# Side-chain replacements in a minibinder against 5-formyltetrahydrofolate cyclo-ligase

The target is 5-formyltetrahydrofolate cyclo-ligase from an unclassified Cenarchaeum, and the sequence used may represent one domain. The binding site spans helices, strands and loops, and presents both nonpolar and polar groups to a 93-residue minibinder.

Target sequence: MRDPSRESLRQVLLKRRDATSHEMLKIVSESIRNILRGSSLFDDITNVGVYHAIGSEVMTSGIIQDLLGSGRNVFLPAIQNNVIVFKNVHGIKDLIPGIFGIMEPRETCMTGRPNILLVPAVGATLSGIRLGYGHGYYDRYIQKNCPVTICVTMDKQVVKKIPSNPSDAPMNWIVTESQLHRV

Starting binder sequence: DDDYEEFLELFYDLLDWMRENAEDLLEELTPSELYDILQEAIEEFPEQTGLEDMIDELKNVANFAFDQVFIDEPVDGKITLDEFLDKMEELFE

Here is the predicted structure of the unmutated complex.
Amino acid sequence: MRDPSRESLRQVLLKRRDATSHEMLKIVSESIRNILRGSSLFDDITNVGVYHAIGSEVMTSGIIQDLLGSGRNVFLPAIQNNVIVFKNVHGIKDLIPGIFGIMEPRETCMTGRPNILLVPAVGATLSGIRLGYGHGYYDRYIQKNCPVTICVTMDKQVVKKIPSNPSDAPMNWIVTESQLHRV
Amino acid sequence: DDDYEEFLELFYDLLDWMRENAEDLLEELTPSELYDILQEAIEEFPEQTGLEDMIDELKNVANFAFDQVFIDEPVDGKITLDEFLDKMEELFE
Repeated sequence: MRDPSRESLRQVLLKRRDATSHEMLKIVSESIRNILRGSSLFDDITNVGVYHAIGSEVMTSGIIQDLLGSGRNVFLPAIQNNVIVFKNVHGIKDLIPGIFGIMEPRETCMTGRPNILLVPAVGATLSGIRLGYGHGYYDRYIQKNCPVTICVTMDKQVVKKIPSNPSDAPMNWIVTESQLHRV
Repeated sequence: DDDYEEFLELFYDLLDWMRENAEDLLEELTPSELYDILQEAIEEFPEQTGLEDMIDELKNVANFAFDQVFIDEPVDGKITLDEFLDKMEELFE
């Protein structure tokens, strides 16, 4: 259920994120890619979940390419029966336009359970609260499956306070173009 | 999936339209300039073909393809519009 104060903040932060030029979004996304590449987060990790970015989300195509190139199993989200699942992909030919033209793994891709999950955000606090799109798909998945979570967002989308919701799944890490922060 | 072929066909139609309407296919452009051209085409092509209700879907597919073409390309590198459109077309082959 959407809290009106959270919804108002969501709209403000969406407008802020959407104002990012494509050139700046690419620069921010490349910085995050380099921070993750230089980190030890994926040491000894085989199964990684990564969203495919839409709109003004931090771009993940480079991160996905890096993970595939290092021999890891990469899982991308799909919505099945109002539940998010993660499906193993081996390259872009495993992705098809789904609902609203959003690229999703083919139905024939195997469902799996990533050990670490990169999660998109409209906003975040350094205390580990993530503000998503209001559907709760990631929150329910994370609470059920307990992956290590990395919230991926921009510096300007990190705020001091987000009205909390008991159903929020807390983040373990937050990455922005300037930092990799352990919650 | 039936939606896959429908959206991919629309994407290829957009690329064909961009070729047909380009003033200079051999003009060398940066990724930012190519992005702007692509966004203009995403808005204009559906309007001119009566597919305005498909703009968001086309945008998602086209922007996905754009991201794939430029994963490792420098911000200030240049390719021709023709080369860009070839790369976009080849992604799903």

The site includes a largely hydrophobic stretch of the target from Ile92 to Met103, neighbored by His52, and a more polar helical surface bearing His22, Lys26, Arg33, Ser61 and Gln65. All structures and binding changes described here are computational predictions, not experimental observations. Each mutant is built from and compared with the current lead, initially the starting binder.

## 1. D67L, D72E and E93L

Binder Asp67 rests against target Met59, Asp72 forms a salt bridge with target Arg33 and a hydrogen bond with Gln65, and Glu93 makes a backbone hydrogen bond to target Lys93. Our calculations indicate that these replacements together strongly disfavor complex formation, and they are discarded. The mutant has no reliably modelled binding orientation, so its contacts and the responsible replacement cannot be identified.

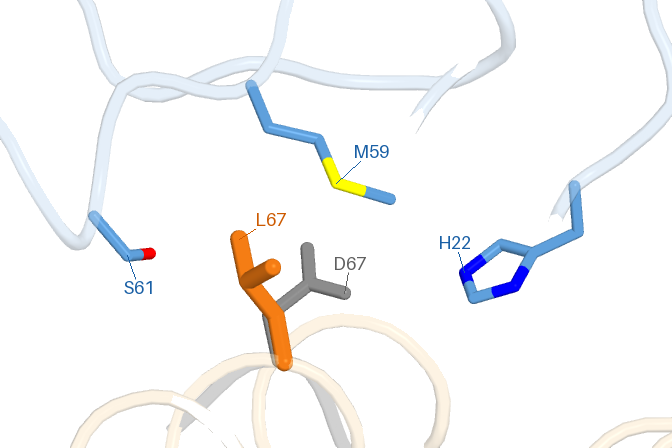
D67L near target His22, Met59 and Ser61, with the mutant laid onto the earlier design's pose, the old side chain in gray, the new one in orange and target residues in blue. Throughout, dashed lines are the polar contacts of just the one model drawn; some don't hold up in repeat predictions, and the text doesn't count them.

## 2. F64Y

Phe64, in the binder's third helix, lies against target His52, Ile92, Leu95 and Met103. F64Y, when placed in the current lead, leaves predicted binding about where it was and is not retained. Tyrosine keeps these contacts and hydrogen-bonds to the backbone of target Ile92, while nearby contacts are both gained and lost. The shared aromatic ring probably does most of the work.

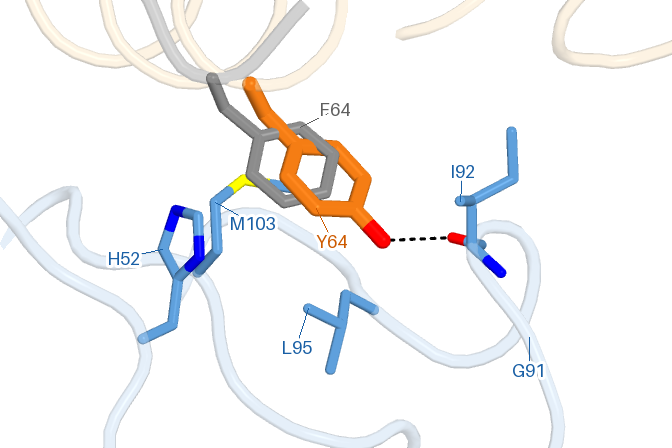
F64Y with target His52, Ile92, Leu95 and Met103.

## 3. Y4M, F70L and E93D

Tyr4, in the binder's first helix, contacts target Ile96 and Pro97, while Phe70 and Glu93 make backbone hydrogen bonds to target Lys26 and Lys93, respectively. Engineered into the current lead, the three replacements roughly preserve predicted binding and are not adopted. Met4 keeps the tyrosine's partners, and Leu70 keeps a bond that needs no particular side chain. Asp93 loses steady contact, while other binder residues engage target Lys26, so small changes may cancel.

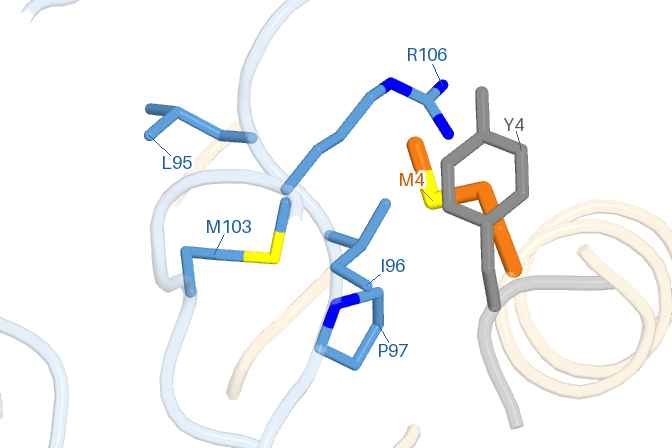
Y4M with target Leu95, Ile96, Pro97 and Met103.

## 4. N60I, V75A and E93S

Binder Asn60, in the third helix, hydrogen-bonds to the backbone of target Phe100 and touches Gly101. In the binder's loops, Val75 contacts target Glu23 and Glu93 bonds to target Lys93. When these replacements are introduced, predicted binding holds steady, and the current lead is unchanged. Ile60 lies against target Pro97, Gly101 and Met103, Ala75 meets target Ile27, and Ser93 only grazes target Lys93. Added nonpolar contact may offset the lost hydrogen bonds.

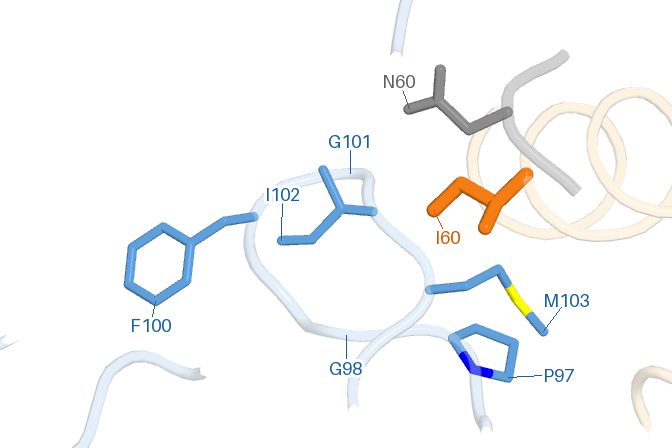
N60I with target Pro97, Phe100, Gly101 and Met103.

## 5. D72P

Asp72, in the loop after the binder's third helix, pairs with target Arg33 and Gln65. Our calculations indicate that D72P strongly disfavors binding, and it is rejected. Proline makes only marginal contact with target Gln65, and the backbone bond from binder Phe70 to target Lys26 disappears. The likely causes are removal of the negative charge facing the arginine and proline's restriction of the loop backbone.

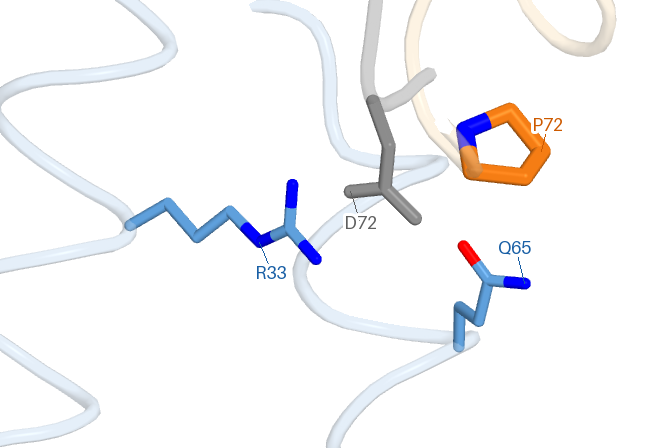
D72P with target Arg33 and Gln65.

## 6. F7Y, F66M and F92V

Binder Phe7 contacts target Pro97, Phe66 contacts target His22, and Phe92, near the binder's C terminus, brushes target Met103. Placed in the current lead, these replacements shift predicted binding unfavorably and are dropped. Tyr7 still meets the proline, but Met66 scarcely reaches the histidine and Val92 has no persistent partner. Binder Asn60 also trades its bond to target Phe100 for one to Gly101. Reduced aromatic packing is a plausible cause, although no replacement is isolated.

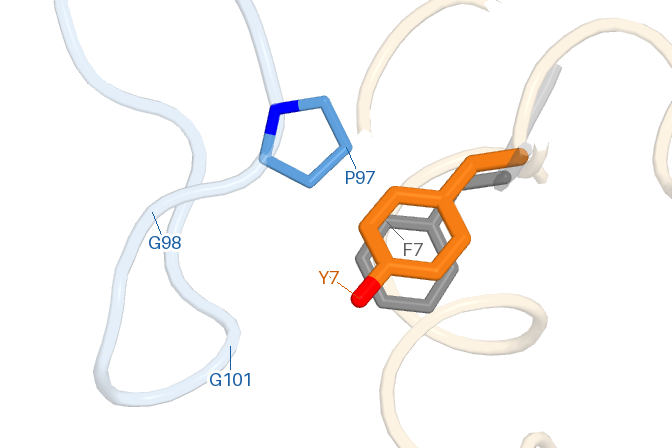
F7Y with target Pro97, Gly98 and Gly101.

## 7. V75N

Binder Val75 sits in a loop against target Glu23. Engineered into the current lead, V75N is predicted to loosen binding and is not kept. Asn75 hydrogen-bonds to target Lys26, as does the backbone of binder Glu73, so the contacts do not readily explain the decline. Since alanine is tolerated here in mutant 4, the position may suit a small nonpolar group better than an amide, which is costly to strip of water.

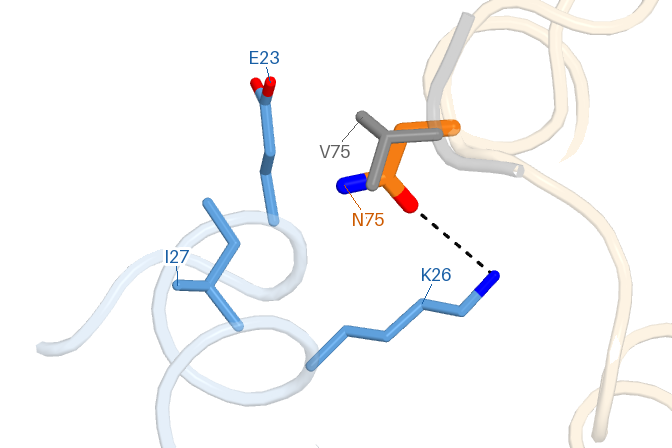
V75N with target Glu23, Lys26 and Ile27.

## 8. Q68N

Gln68, late in the binder's third helix, hydrogen-bonds to target Ser61 and touches Ile92. When Q68N is introduced, computed binding is essentially unchanged, and the current lead stands. The shorter amide makes only glancing contact with target His52, Ser61 and Ile92, suggesting that the glutamine's hydrogen bond contributes little overall.

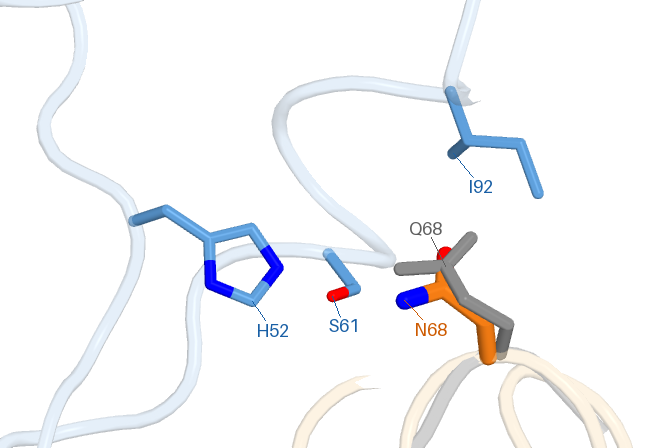
Q68N with target His52, Ser61 and Ile92.

## 9. Y4W, Q68S and I71N

Binder Tyr4 contacts target Ile96 and Pro97, and Gln68 contacts target Ser61 and Ile92. Binder loop residue Ile71 lies against target Ser61 and Gln65 and makes a backbone hydrogen bond to Arg33. Our calculations indicate that this combination greatly disfavors complex formation, and it is discarded. No dependable docked arrangement emerges. Extra bulk at position 4 or lost nonpolar surface at 68 and 71 could be responsible, but these effects cannot be separated.

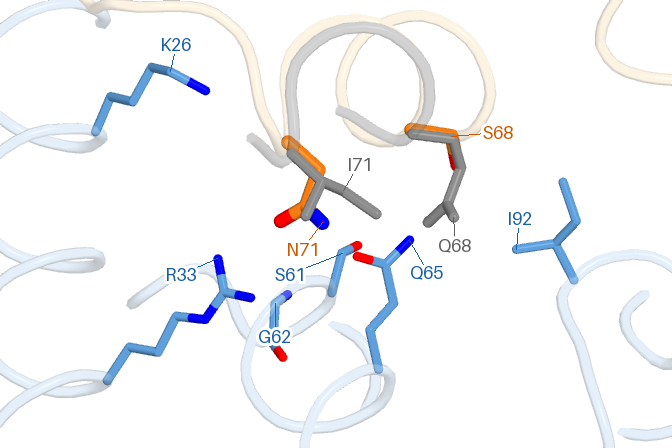
I71N and Q68S with target Arg33, Ser61, Gln65 and Ile92.

## 10. Y4S

Binder Tyr4 places its ring against target Ile96 and Pro97. Y4S, when placed in the current lead, shifts predicted binding favorably, and this mutant becomes the current lead. Serine keeps both contacts and hydrogen-bonds to the backbone of target Pro97. Binder Phe7 now reaches target Gly101, and binder Leu8 reaches target Pro97. A small hydroxyl-bearing side chain probably lets the first helix settle closer while satisfying a backbone carbonyl.

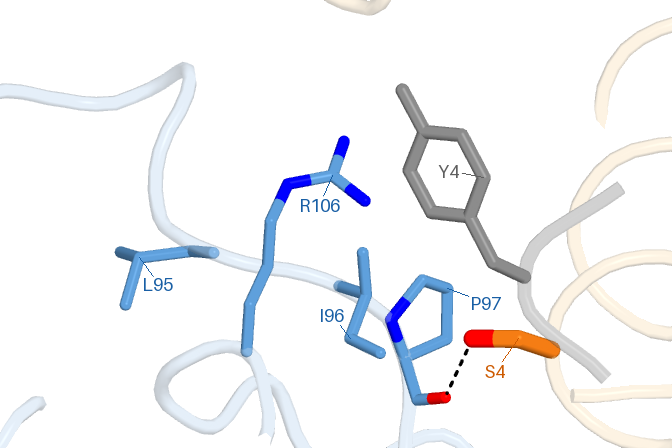
Y4S with target Leu95, Ile96, Pro97 and Arg106.

## 11. S4V, D67H and I71E

In the current lead, binder Ser4 touches target Ile96 and bonds to Pro97, Asp67 touches target Met59 and bonds to Ser61, and Ile71 contacts target Ser61 and Gln65. Engineered together, these replacements sharply loosen predicted binding and are rejected. The model yields no trustworthy complex. Valine lacks the serine hydroxyl, histidine removes a negative charge and glutamate puts one at a packing position, and any of these could contribute.

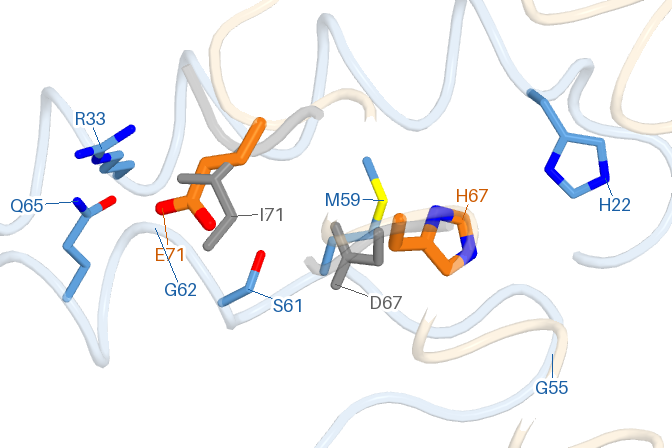
I71E and D67H with target Met59, Ser61, Gly62 and Gln65.

## 12. L8M

Leu8, in the binder's first helix, touches target Pro97. When L8M is introduced into the current lead, predicted binding holds steady, and leucine is retained. Methionine makes the same contact, suggesting that either nonpolar side chain covers the proline adequately.

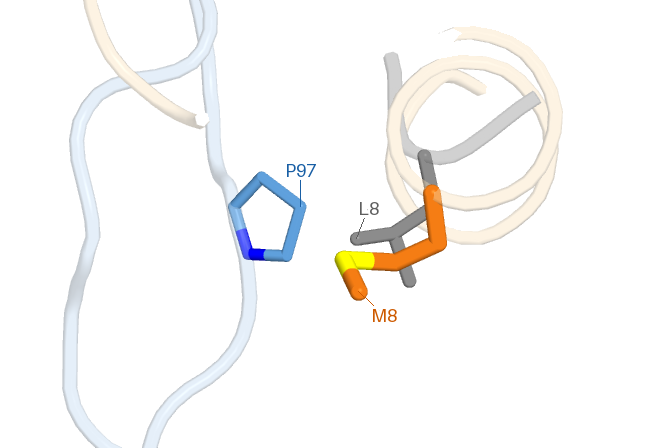
L8M with target Pro97.

## 13. F64A

Binder Phe64 sits among target His52, Ile92, Leu95 and Met103. Our calculations indicate that F64A strongly disfavors binding, and it is not carried forward. Alanine reaches only target Met103. Binder Ser4 and Asn60 also lose their hydrogen bonds to the target backbone, and binder Phe7 leaves target Gly101. Together with the tolerance for tyrosine, this suggests that a large ring here anchors the surrounding interface.

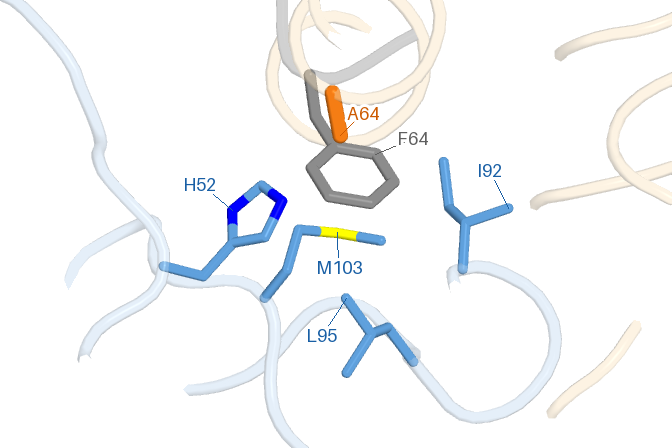
F64A with target His52, Ile92, Leu95 and Met103.

## 14. F7L, N60S and F64S

Binder Phe7 contacts target Pro97 and Gly101, Asn60 bonds to the backbone of target Phe100 and touches Gly101 and Ile102, and Phe64 occupies the patch around target Leu95. Placed in the current lead, these replacements cause a large unfavorable shift in predicted binding and are dropped. Leu7 retains only target Pro97, Ser60 only Gly101 and Ser64 only Met103. Given the F64A result, loss of that ring may suffice, but the other replacements could add to the cost.

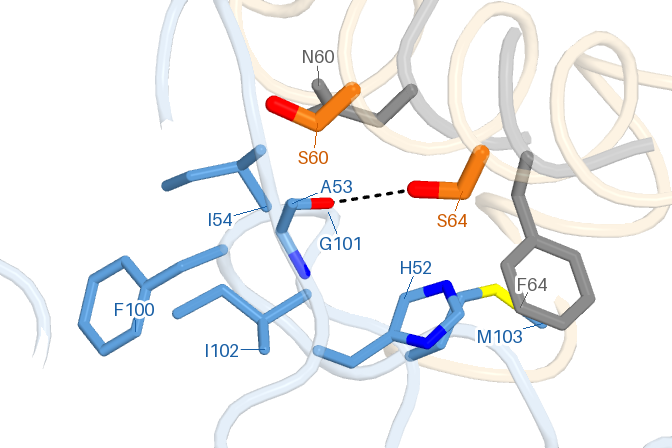
F64S and N60S with target His52, Phe100, Gly101, Ile102 and Met103.

## 15. E57A, Q68I and I71V

Glu57, in the binder's third helix, lies against target Phe100. Binder Gln68 bonds to target Ser61 and touches Ile92, while Ile71 contacts target Ser61 and Gln65. Engineered into the current lead, these replacements tighten predicted binding, and all are carried forward alongside Y4S. Ala57 still meets target Phe100, which binder Phe7 now also reaches. Ile68 contacts target Ile92 without the hydrogen bond, and Val71 keeps target Ser61. Exchanging polar side chains for nonpolar ones beside hydrophobic target residues may explain the gain, although individual contributions are unresolved.

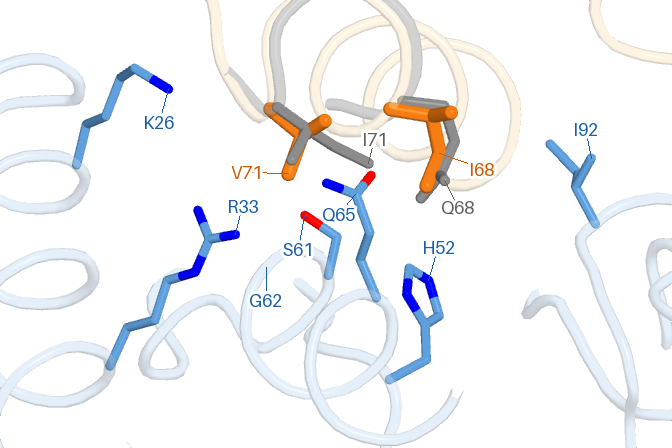
I71V and Q68I with target His52, Ser61, Gln65 and Ile92.

## 16. D67H

Binder Asp67, in the third helix, touches target Met59 and hydrogen-bonds to Ser61. When D67H is introduced into the current lead, predicted binding declines, and aspartate is retained. Histidine keeps the methionine contact but loses the hydrogen bond, and binder Ile68 parts from target Ile92. New contacts from the following binder loop to target Glu23 and Lys26 apparently do not compensate. The compact carboxylate probably fits here better than an imidazole ring.

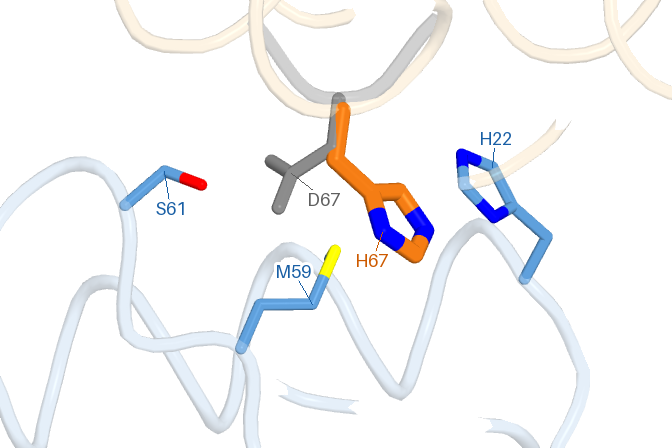
D67H with target His22, Met59 and Ser61.

## Final design and interface preferences

The best design is mutant 15, which carries Y4S, E57A, Q68I and I71V. It has a confidently modelled interface and is predicted to bind far better than the starting binder.

Final binder sequence: DDDSEEFLELFYDLLDWMRENAEDLLEELTPSELYDILQEAIEEFPEQTGLEDMIDALKNVANFAFDIVFVDEPVDGKITLDEFLDKMEELFE

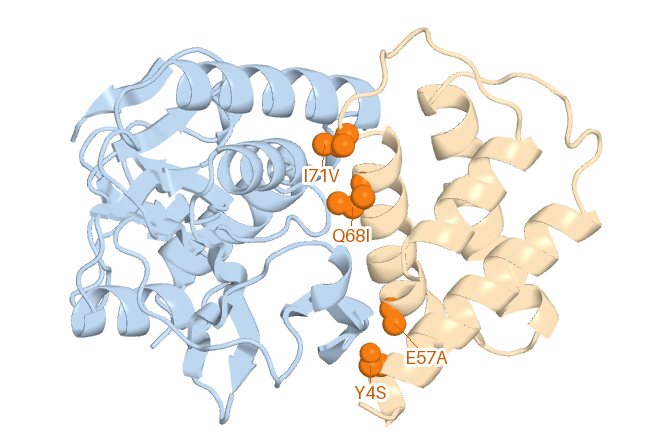
The final complex, with the target in pale blue, the binder in pale orange and side chains that differ from the start as orange spheres.

The predictions favor an aromatic anchor at binder position 64, either phenylalanine or tyrosine, against target His52, Ile92, Leu95 and Met103. They also favor aspartate at binder position 72, facing target Arg33 and Gln65, and at 67, beside target Met59 and Ser61. Around target Pro97, the preferred arrangement is serine at binder position 4, supported by Phe7 and either leucine or methionine at 8. Binder Ala57, Ile68 and Val71 are favored as a set, offering nonpolar surface to target Phe100, Ile92 and Ser61, respectively.

The predictions argue against small side chains at binder position 64, proline at 72, histidine at 67 and asparagine at 75. More tentatively, they discourage polar or charged residues at 71, which appear only in combined mutants. An added hydrogen bond does not by itself ensure a predicted gain, and the one accompanying an improvement at position 4 comes with more extensive packing around it.